Engineer: A tyrosine on a strand of the target, a tail fiber assembly protein from Enterobacteriaceae, lies where the second and third helices of a 64-residue minibinder meet its surface.

The target sequence is MTIEYVWSPSTAGFYPIVEKDRLMAAGGWPDDGVDVTGEEYAALFPAPPGKYIDTLNGRPQWVDAPPLTHEQQVFAAEQLKANLRTEADTEISWRQDAVDIDIATVEETADLAAWKKYRVQLMRIDTSKAPDIEWPTQPEILVR

The starting binder is SESILEILARVLFRQAKKKYESGEITKEELIKEFFEIGKQFRHQARTKEDAEEVMDIYIEFVVD

A model of the two together, with the target as the first chain:
Amino acid sequence: MTIEYVWSPSTAGFYPIVEKDRLMAAGGWPDDGVDVTGEEYAALFPAPPGKYIDTLNGRPQWVDAPPLTHEQQVFAAEQLKANLRTEADTEISWRQDAVDIDIATVEETADLAAWKKYRVQLMRIDTSKAPDIEWPTQPEILVR
Amino acid sequence: SESILEILARVLFRQAKKKYESGEITKEELIKEFFEIGKQFRHQARTKEDAEEVMDIYIEFVVD
């Protein structure tokens, strides 16, 4: 069995080994290629109806779902933002109550400030820029 | 009977090449654009012929 291609998960493509030297010299060879035999490549065809080639378990496989569009990436980012907001609201709510009735510990007061800062950073995220989003780090859970 | 995906891929590759040739972008930036264009269209290809043609177009533009 002879390696004839690499599959690149990051670029979702097969790159023929016979072109490797030319593509490397031009800068167009992928960094993350995994070896694919000629037999393995041939076995992928004919293409199954209604399926798309993608990476599954580190290997090229036919999947039912098309790759995410930009709109789908934005939607996924919006869902993540909403979930993180809900978590922050929970952590803020009871700590704010403790501060409001003057029974908060020093630690609870400091954690409240950290969660509020996190929530402000979170609400400023522009999800229309997905997938190029730098998500803020939640307050350090190791100090709990 | 070239698919719409192949037509769009060629347009994007050609536009990126023109930016490089005019000095707007560097060779390194051009190669990054070629990777992204290829990625966009290779896993959207419906047939073996389309997937191979997009790769052949990529190779043509990269090693030209």
């Amino acid at each position: 069995m002879t390696i004839e291609y690499v599959w690149s998960p990051s670029t979702a493509g097969f790159y023929p080994i016979v072109e490797k030297d030319r593509l490397m010299a031009a800068g167009g060879w992928p960094d993350d290629g995994v070896d694919v035999t000629g037999e393995e490549y041939a076995a992928l065809f004919p293409a199954p109806p209604g399926k798309y080639i993608d990476t599954l378990n580190g290997r090229p496989q036919w999947v039912d779902a098309p790759p995410l569009t930009h709109e789908q990436q934005v939607f996924a980012a919006e869902q993540l933002k909403a979930n993180l907001r809900t978590e922050a609201d929970t952590e803020i709510s009871w700590r704010q109550d403790a501060v409001d009735i003057d029974i908060a510990t020093v630690e609870e007061t400091a954690d409240l400030a950290a969660w509020k800062k996190y929530r402000v950073q979170l609400m400023r995220i522009d999800t229309s820029k997905a997938p190029d989003i730098e998500w803020p780090t939640q307050p350090e859970i190791l100090v709990r | 009977s070239e698919s719409i995906l192949e037509i769009l891929a060629r347009v994007l590759f050609r536009q990126a090449k023109k930016k490089y040739e005019s000095g707007e972008i560097t060779k390194e930036e051009l190669i990054k654009e070629f990777f992204e264009i290829g990625k966009q269209f290779r896993h959207q290809a419906r047939t073996k012929e389309d997937a191979e043609e997009v790769m052949d177009i990529y190779i043509e533009f990269v090693v030209d």

How are edits to this binder judged?

Analyst: Each step is compared with the current lead, the best design so far. All structures and effects come from computational prediction, not measurement.

Engineer: What does Tyr58→Thr do?

Analyst: It is predicted to weaken binding. Tyr58, on the binder's third helix, rests against target Tyr15, Leu23 and Gly28 and hydrogen-bonds to the Gly28 backbone. The variant has no reliable placement, but threonine is probably too short to fill that space.

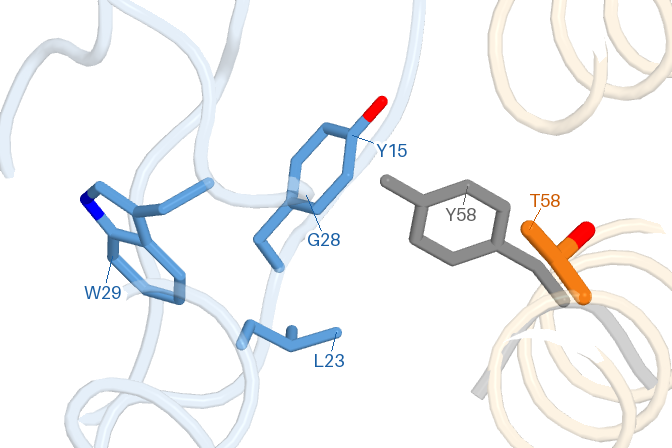
Tyr58→Thr is overlaid on the earlier pose near target Tyr15, Leu23, Gly28 and Trp29, with the old side chain gray, the new one orange and target residues blue. Throughout, dashed lines are the polar contacts of just the one model drawn; some don't hold up in repeat predictions, and the text doesn't count them.

Engineer: And Lys27→Arg + Arg46→Pro?

Analyst: Predicted binding weakens. Binder Lys27, on the second helix, only grazes target Ala26, while Arg46 reaches from a binder loop to hydrogen-bond with the target's Lys51 backbone. Proline cannot donate that bond, though the variant's pose is uncertain and neither edit is isolated.

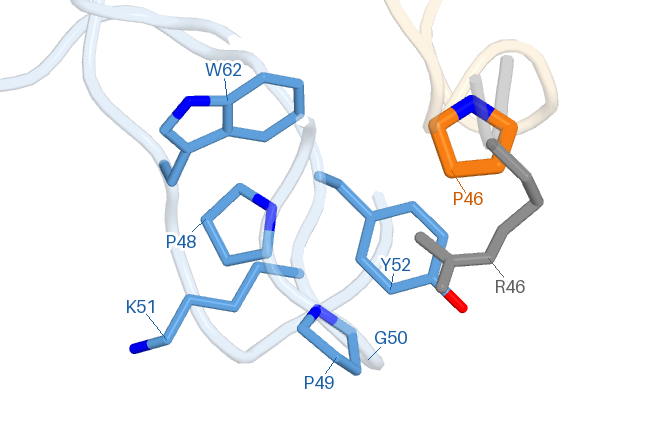
Arg46→Pro is overlaid on the earlier pose beside target Pro48 through Tyr52 and Trp62.

Engineer: What about Ile59→Phe?

Analyst: Predicted binding is essentially unchanged. This third-helix position still touches target Glu19 and Leu23 and adds Arg22, while binder Met55 loses target Tyr15. The ring seems to fit without net benefit, so isoleucine stays.

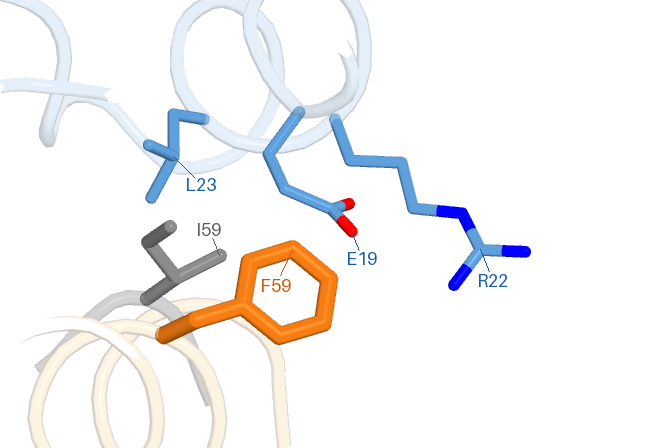
Ile59→Phe appears with target Glu19, Arg22 and Leu23.

Engineer: How does Arg46→Leu fare?

Analyst: It is predicted to weaken binding. No dependable pose emerges, but leucine's side chain cannot hydrogen-bond to the target's Lys51 backbone, which may be the cost.

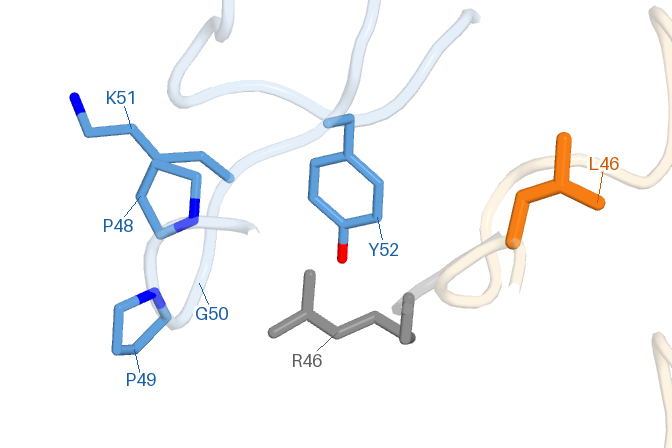
Arg46→Leu is overlaid on the earlier pose beside target Pro48 through Tyr52.

Engineer: And Glu28→Lys?

Analyst: Binding is predicted to hold steady, and the edit is not kept. Neither side chain at this second-helix position consistently touches the target, which probably explains why reversing the charge matters little.

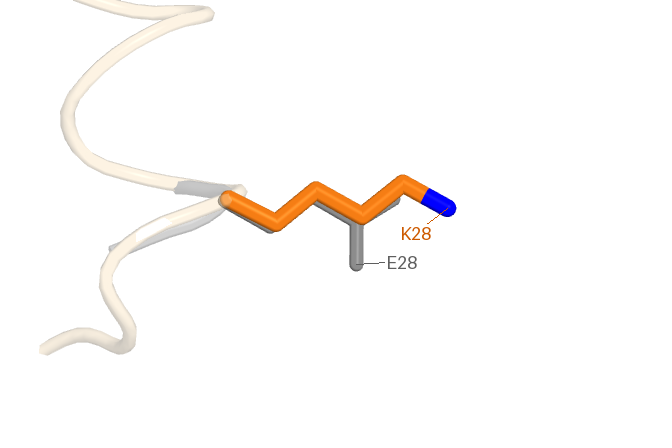
Glu28→Lys is shown with no target residue close enough to draw.

Engineer: What happens with Arg46→Leu + Ile59→Val?

Analyst: Modelled binding stays about level, so the current lead stands. Leu46 gives up the bond to target Lys51 and merely brushes Phe45 and Ala47, while Val59 retains target Glu19 and Leu23. Elsewhere, binder Glu6 gains a hydrogen bond to the target's Gly50 backbone, and binder Ile31 and Phe35 lose contacts. This rearrangement may offset the cost of leucine alone.

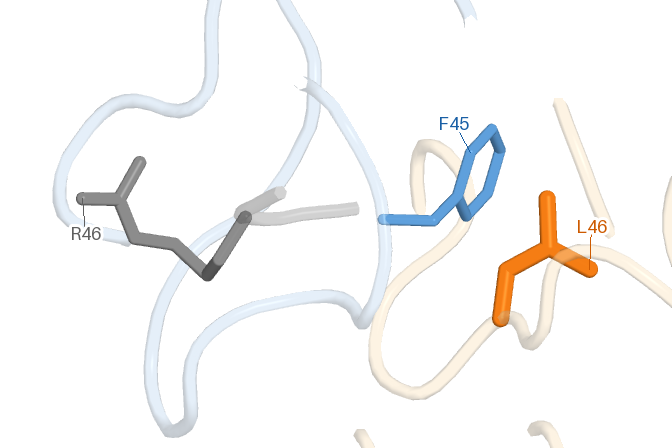
Arg46→Leu appears beside target Phe45.

Engineer: And Arg42→Lys + Glu52→Val + Ile59→Met?

Analyst: Together they are expected to weaken binding. In the current lead, second-helix Arg42 touches target Gly13 and hydrogen-bonds to Tyr15, third-helix Glu52 skims target Tyr41, and Ile59 meets target Glu19 and Leu23. The variant cannot be placed with confidence, and no single edit can be blamed.

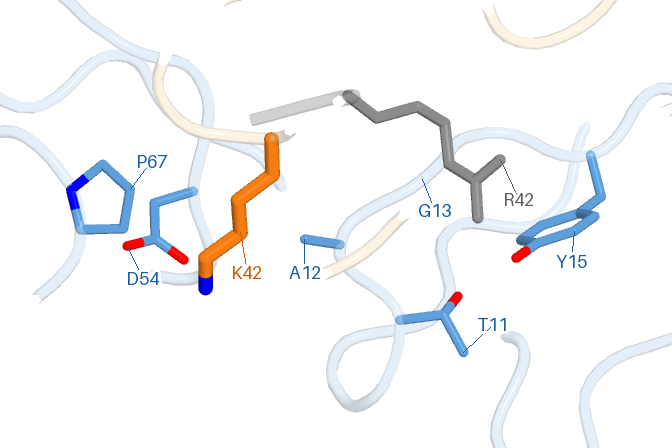
Arg42→Lys is overlaid on the earlier pose near target Ala12, Gly13, Tyr15 and Asp54.

Engineer: What does Ile4→Glu do?

Analyst: It is predicted to strengthen binding and joins the current lead. Neither residue at this first-helix position makes lasting contact with the target, so the contacts do not explain the gain.

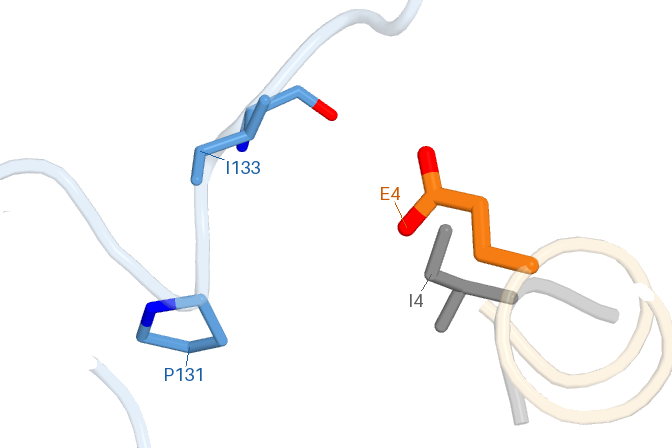
Ile4→Glu is shown with target Pro131 and Ile133.

Engineer: What about Tyr58→Asn?

Analyst: Computed binding weakens. Asparagine loses the packing against target Tyr15, Leu23 and Gly28, along with the backbone hydrogen bond. As with threonine, a small polar group seems unable to replace a ring that both covers nonpolar surface and holds a hydroxyl far out.

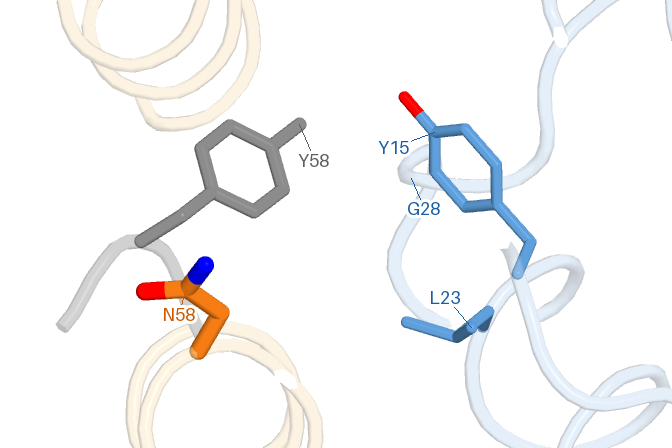
Tyr58→Asn appears with target Tyr15, Leu23 and Gly28.

Engineer: And Ala51→Val?

Analyst: This step strengthens predicted binding and is carried forward. On the third helix, alanine touches target Phe45, whereas valine also reaches Phe14, as binder Met55 now does. The extra methyl groups plausibly fill space against these aromatic rings, although binder Arg46 loses its contact with target Ala47.

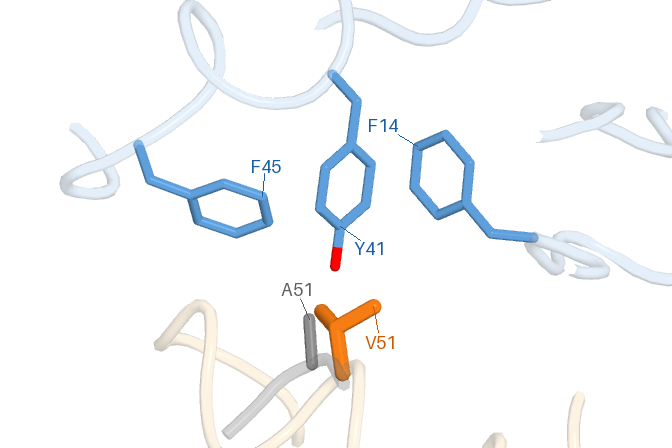
Ala51→Val is shown among target Phe14, Tyr41 and Phe45.

Engineer: How does Arg42→Leu fare?

Analyst: Binding is predicted to strengthen, making this the current lead. Arg42, which by now touches target Ala12 and forms a salt bridge with Asp54, gives way to a leucine against target Trp7. Binder Lys39 picks up the Ala12 contact. Covering the tryptophan may be worth more than a salt bridge that competes with water.

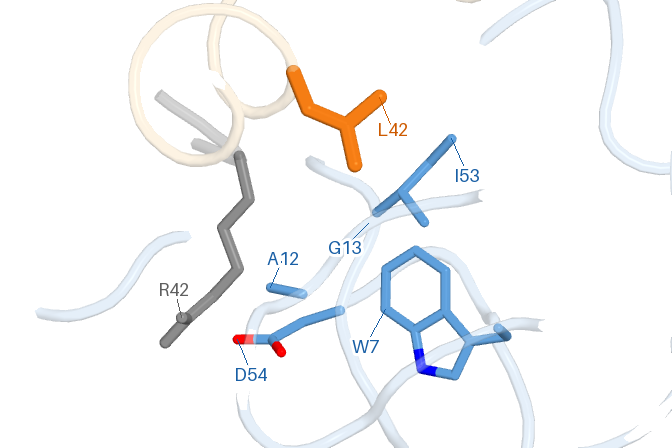
Arg42→Leu appears with target Trp7, Ala12, Gly13, Ile53 and Asp54.

Engineer: And Leu30→Ala?

Analyst: It is predicted to weaken binding sharply. Neither residue at this second-helix position steadily touches the target, yet binder Leu42 loses target Trp7, and binder Met55 shifts from target Tyr5 and Pro16 to Tyr15. Leu30 may support the fold that positions those side chains.

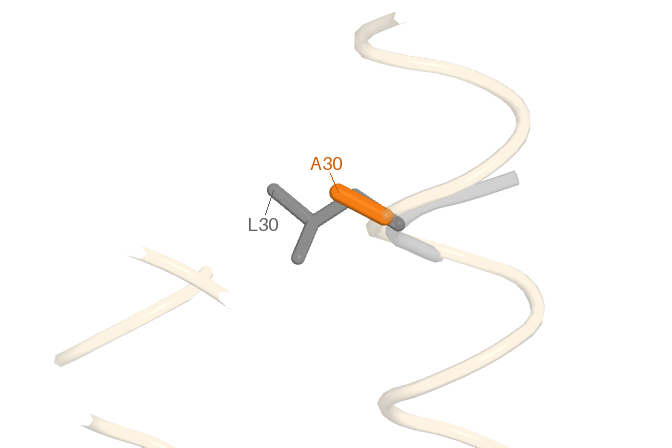
Leu30→Ala is shown with no target residue within drawing range.

Engineer: What about Arg46→Lys + Lys48→Glu?

Analyst: Predicted binding hardly moves, and neither edit is kept. Arg46 hydrogen-bonds to the target backbone at Pro48 and Lys51, while lysine only grazes target Ala47. On the third helix, Glu48 lies against target Tyr41 and Phe45 as lysine did, but loses its backbone's hydrogen bond to Tyr41. The contacts leave unclear why these losses cost so little.

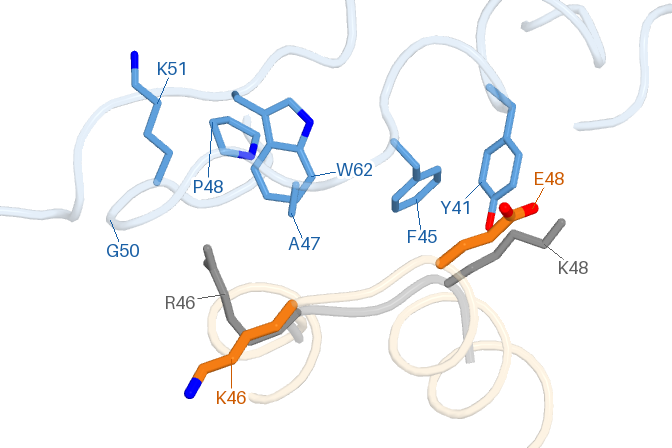
Arg46→Lys + Lys48→Glu appears with target Tyr41, Phe45, Ala47, Pro48 and Lys51.

Engineer: And Glu52→Asp?

Analyst: The prediction is weaker binding. Aspartate keeps the hydrogen bond to target Tyr41 and adds one to Tyr5, but no longer packs against Tyr41. Binder Val51 also loses target Phe14, and binder Met55 loses target Tyr5 and Pro16. The shorter side chain may make its bonds at the expense of nearby packing.

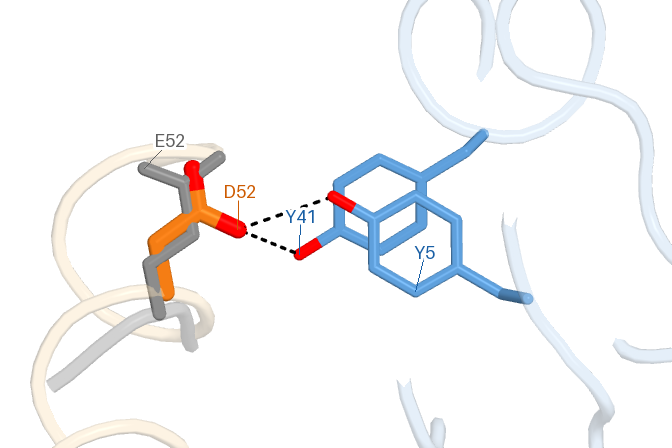
Glu52→Asp is shown with target Tyr5 and Tyr41.

Engineer: What happens with Phe35→Gln + Gly38→Arg + Gln40→Glu?

Analyst: These second-helix edits are predicted to strengthen binding, and all are kept. Where glycine had no stable contact, Arg38 lies against target Tyr15 and hydrogen-bonds to it and Thr11. Gln35 keeps phenylalanine's contact with target Thr11 but not Tyr15, and Glu40, like the glutamine it replaces, stays off the interface. The new hydrogen bonds may help, but the gain belongs to the set.

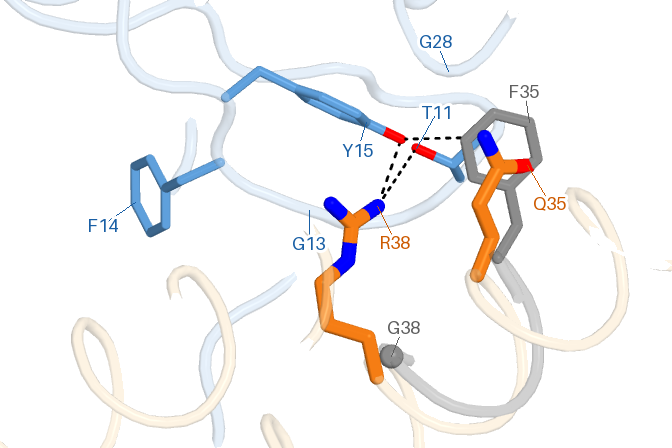
Phe35→Gln + Gly38→Arg appears with target Thr11, Gly13, Phe14, Tyr15 and Gly28.

Engineer: And Leu8→Glu + Glu53→Ile?

Analyst: The pair strengthens modelled binding and is carried forward. First-helix position 8 loses its contact with target Leu84, and third-helix position 53 has no steady partner before or after. Binder His43 gains a hydrogen bond to target Asp54, while binder Glu52 loses packing against target Tyr41. The benefit may be indirect and cannot be assigned to either edit.

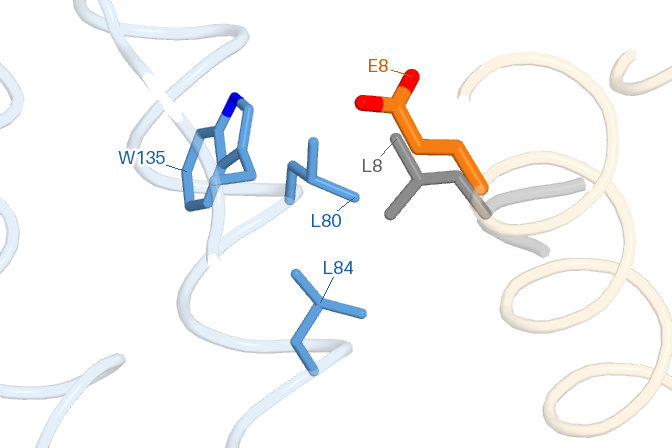
Leu8→Glu is shown with target Leu80, Leu84 and Trp135.

Engineer: Which design is best overall?

Analyst: The current lead, which is predicted to bind far more strongly than the start. It carries Ile4→Glu + Leu8→Glu + Phe35→Gln + Gly38→Arg + Gln40→Glu + Arg42→Leu + Ala51→Val + Glu53→Ile.

Its sequence is SESELEIEARVLFRQAKKKYESGEITKEELIKEFQEIRKEFLHQARTKEDVEIVMDIYIEFVVD

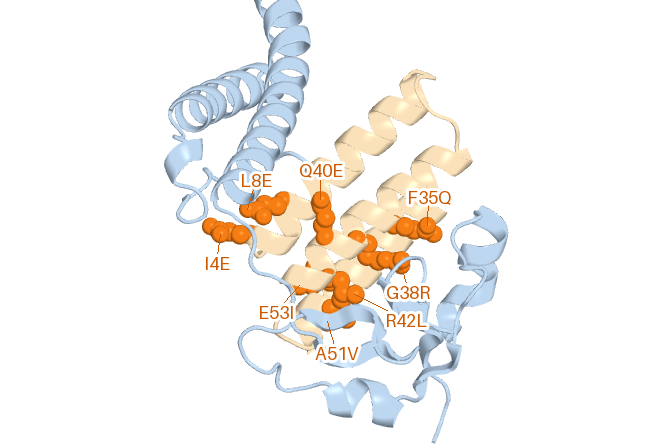
The final complex shows the target in pale blue and the binder in pale orange, with side chains that differ from the start as orange spheres.

Engineer: What does this target want from a binder?

Analyst: The predictions favor nonpolar packing along the third helix. Binder Val51 and Met55 cover the target's aromatic patch of Tyr5, Phe14, Tyr41 and Phe45, while binder Ile59, Val62 and Val63 gather around target Leu23. Binder position 58 suits tyrosine, with its ring against target Tyr15 and a hydrogen bond to the Gly28 backbone, and position 52 prefers glutamate to aspartate.

On the second helix, they favor leucine at 42 against target Trp7. Polar partners accompany it in the best design: Gln35 and Arg38 at target Thr11 and Tyr15, His43 at target Asp54, and the loop's Arg46 at the target backbone.

They argue against small polar residues at binder position 58 and against replacing Arg46, whose loss is tolerated only in certain combinations. They also disfavor trimming binder Leu30, which appears to matter without directly engaging the target.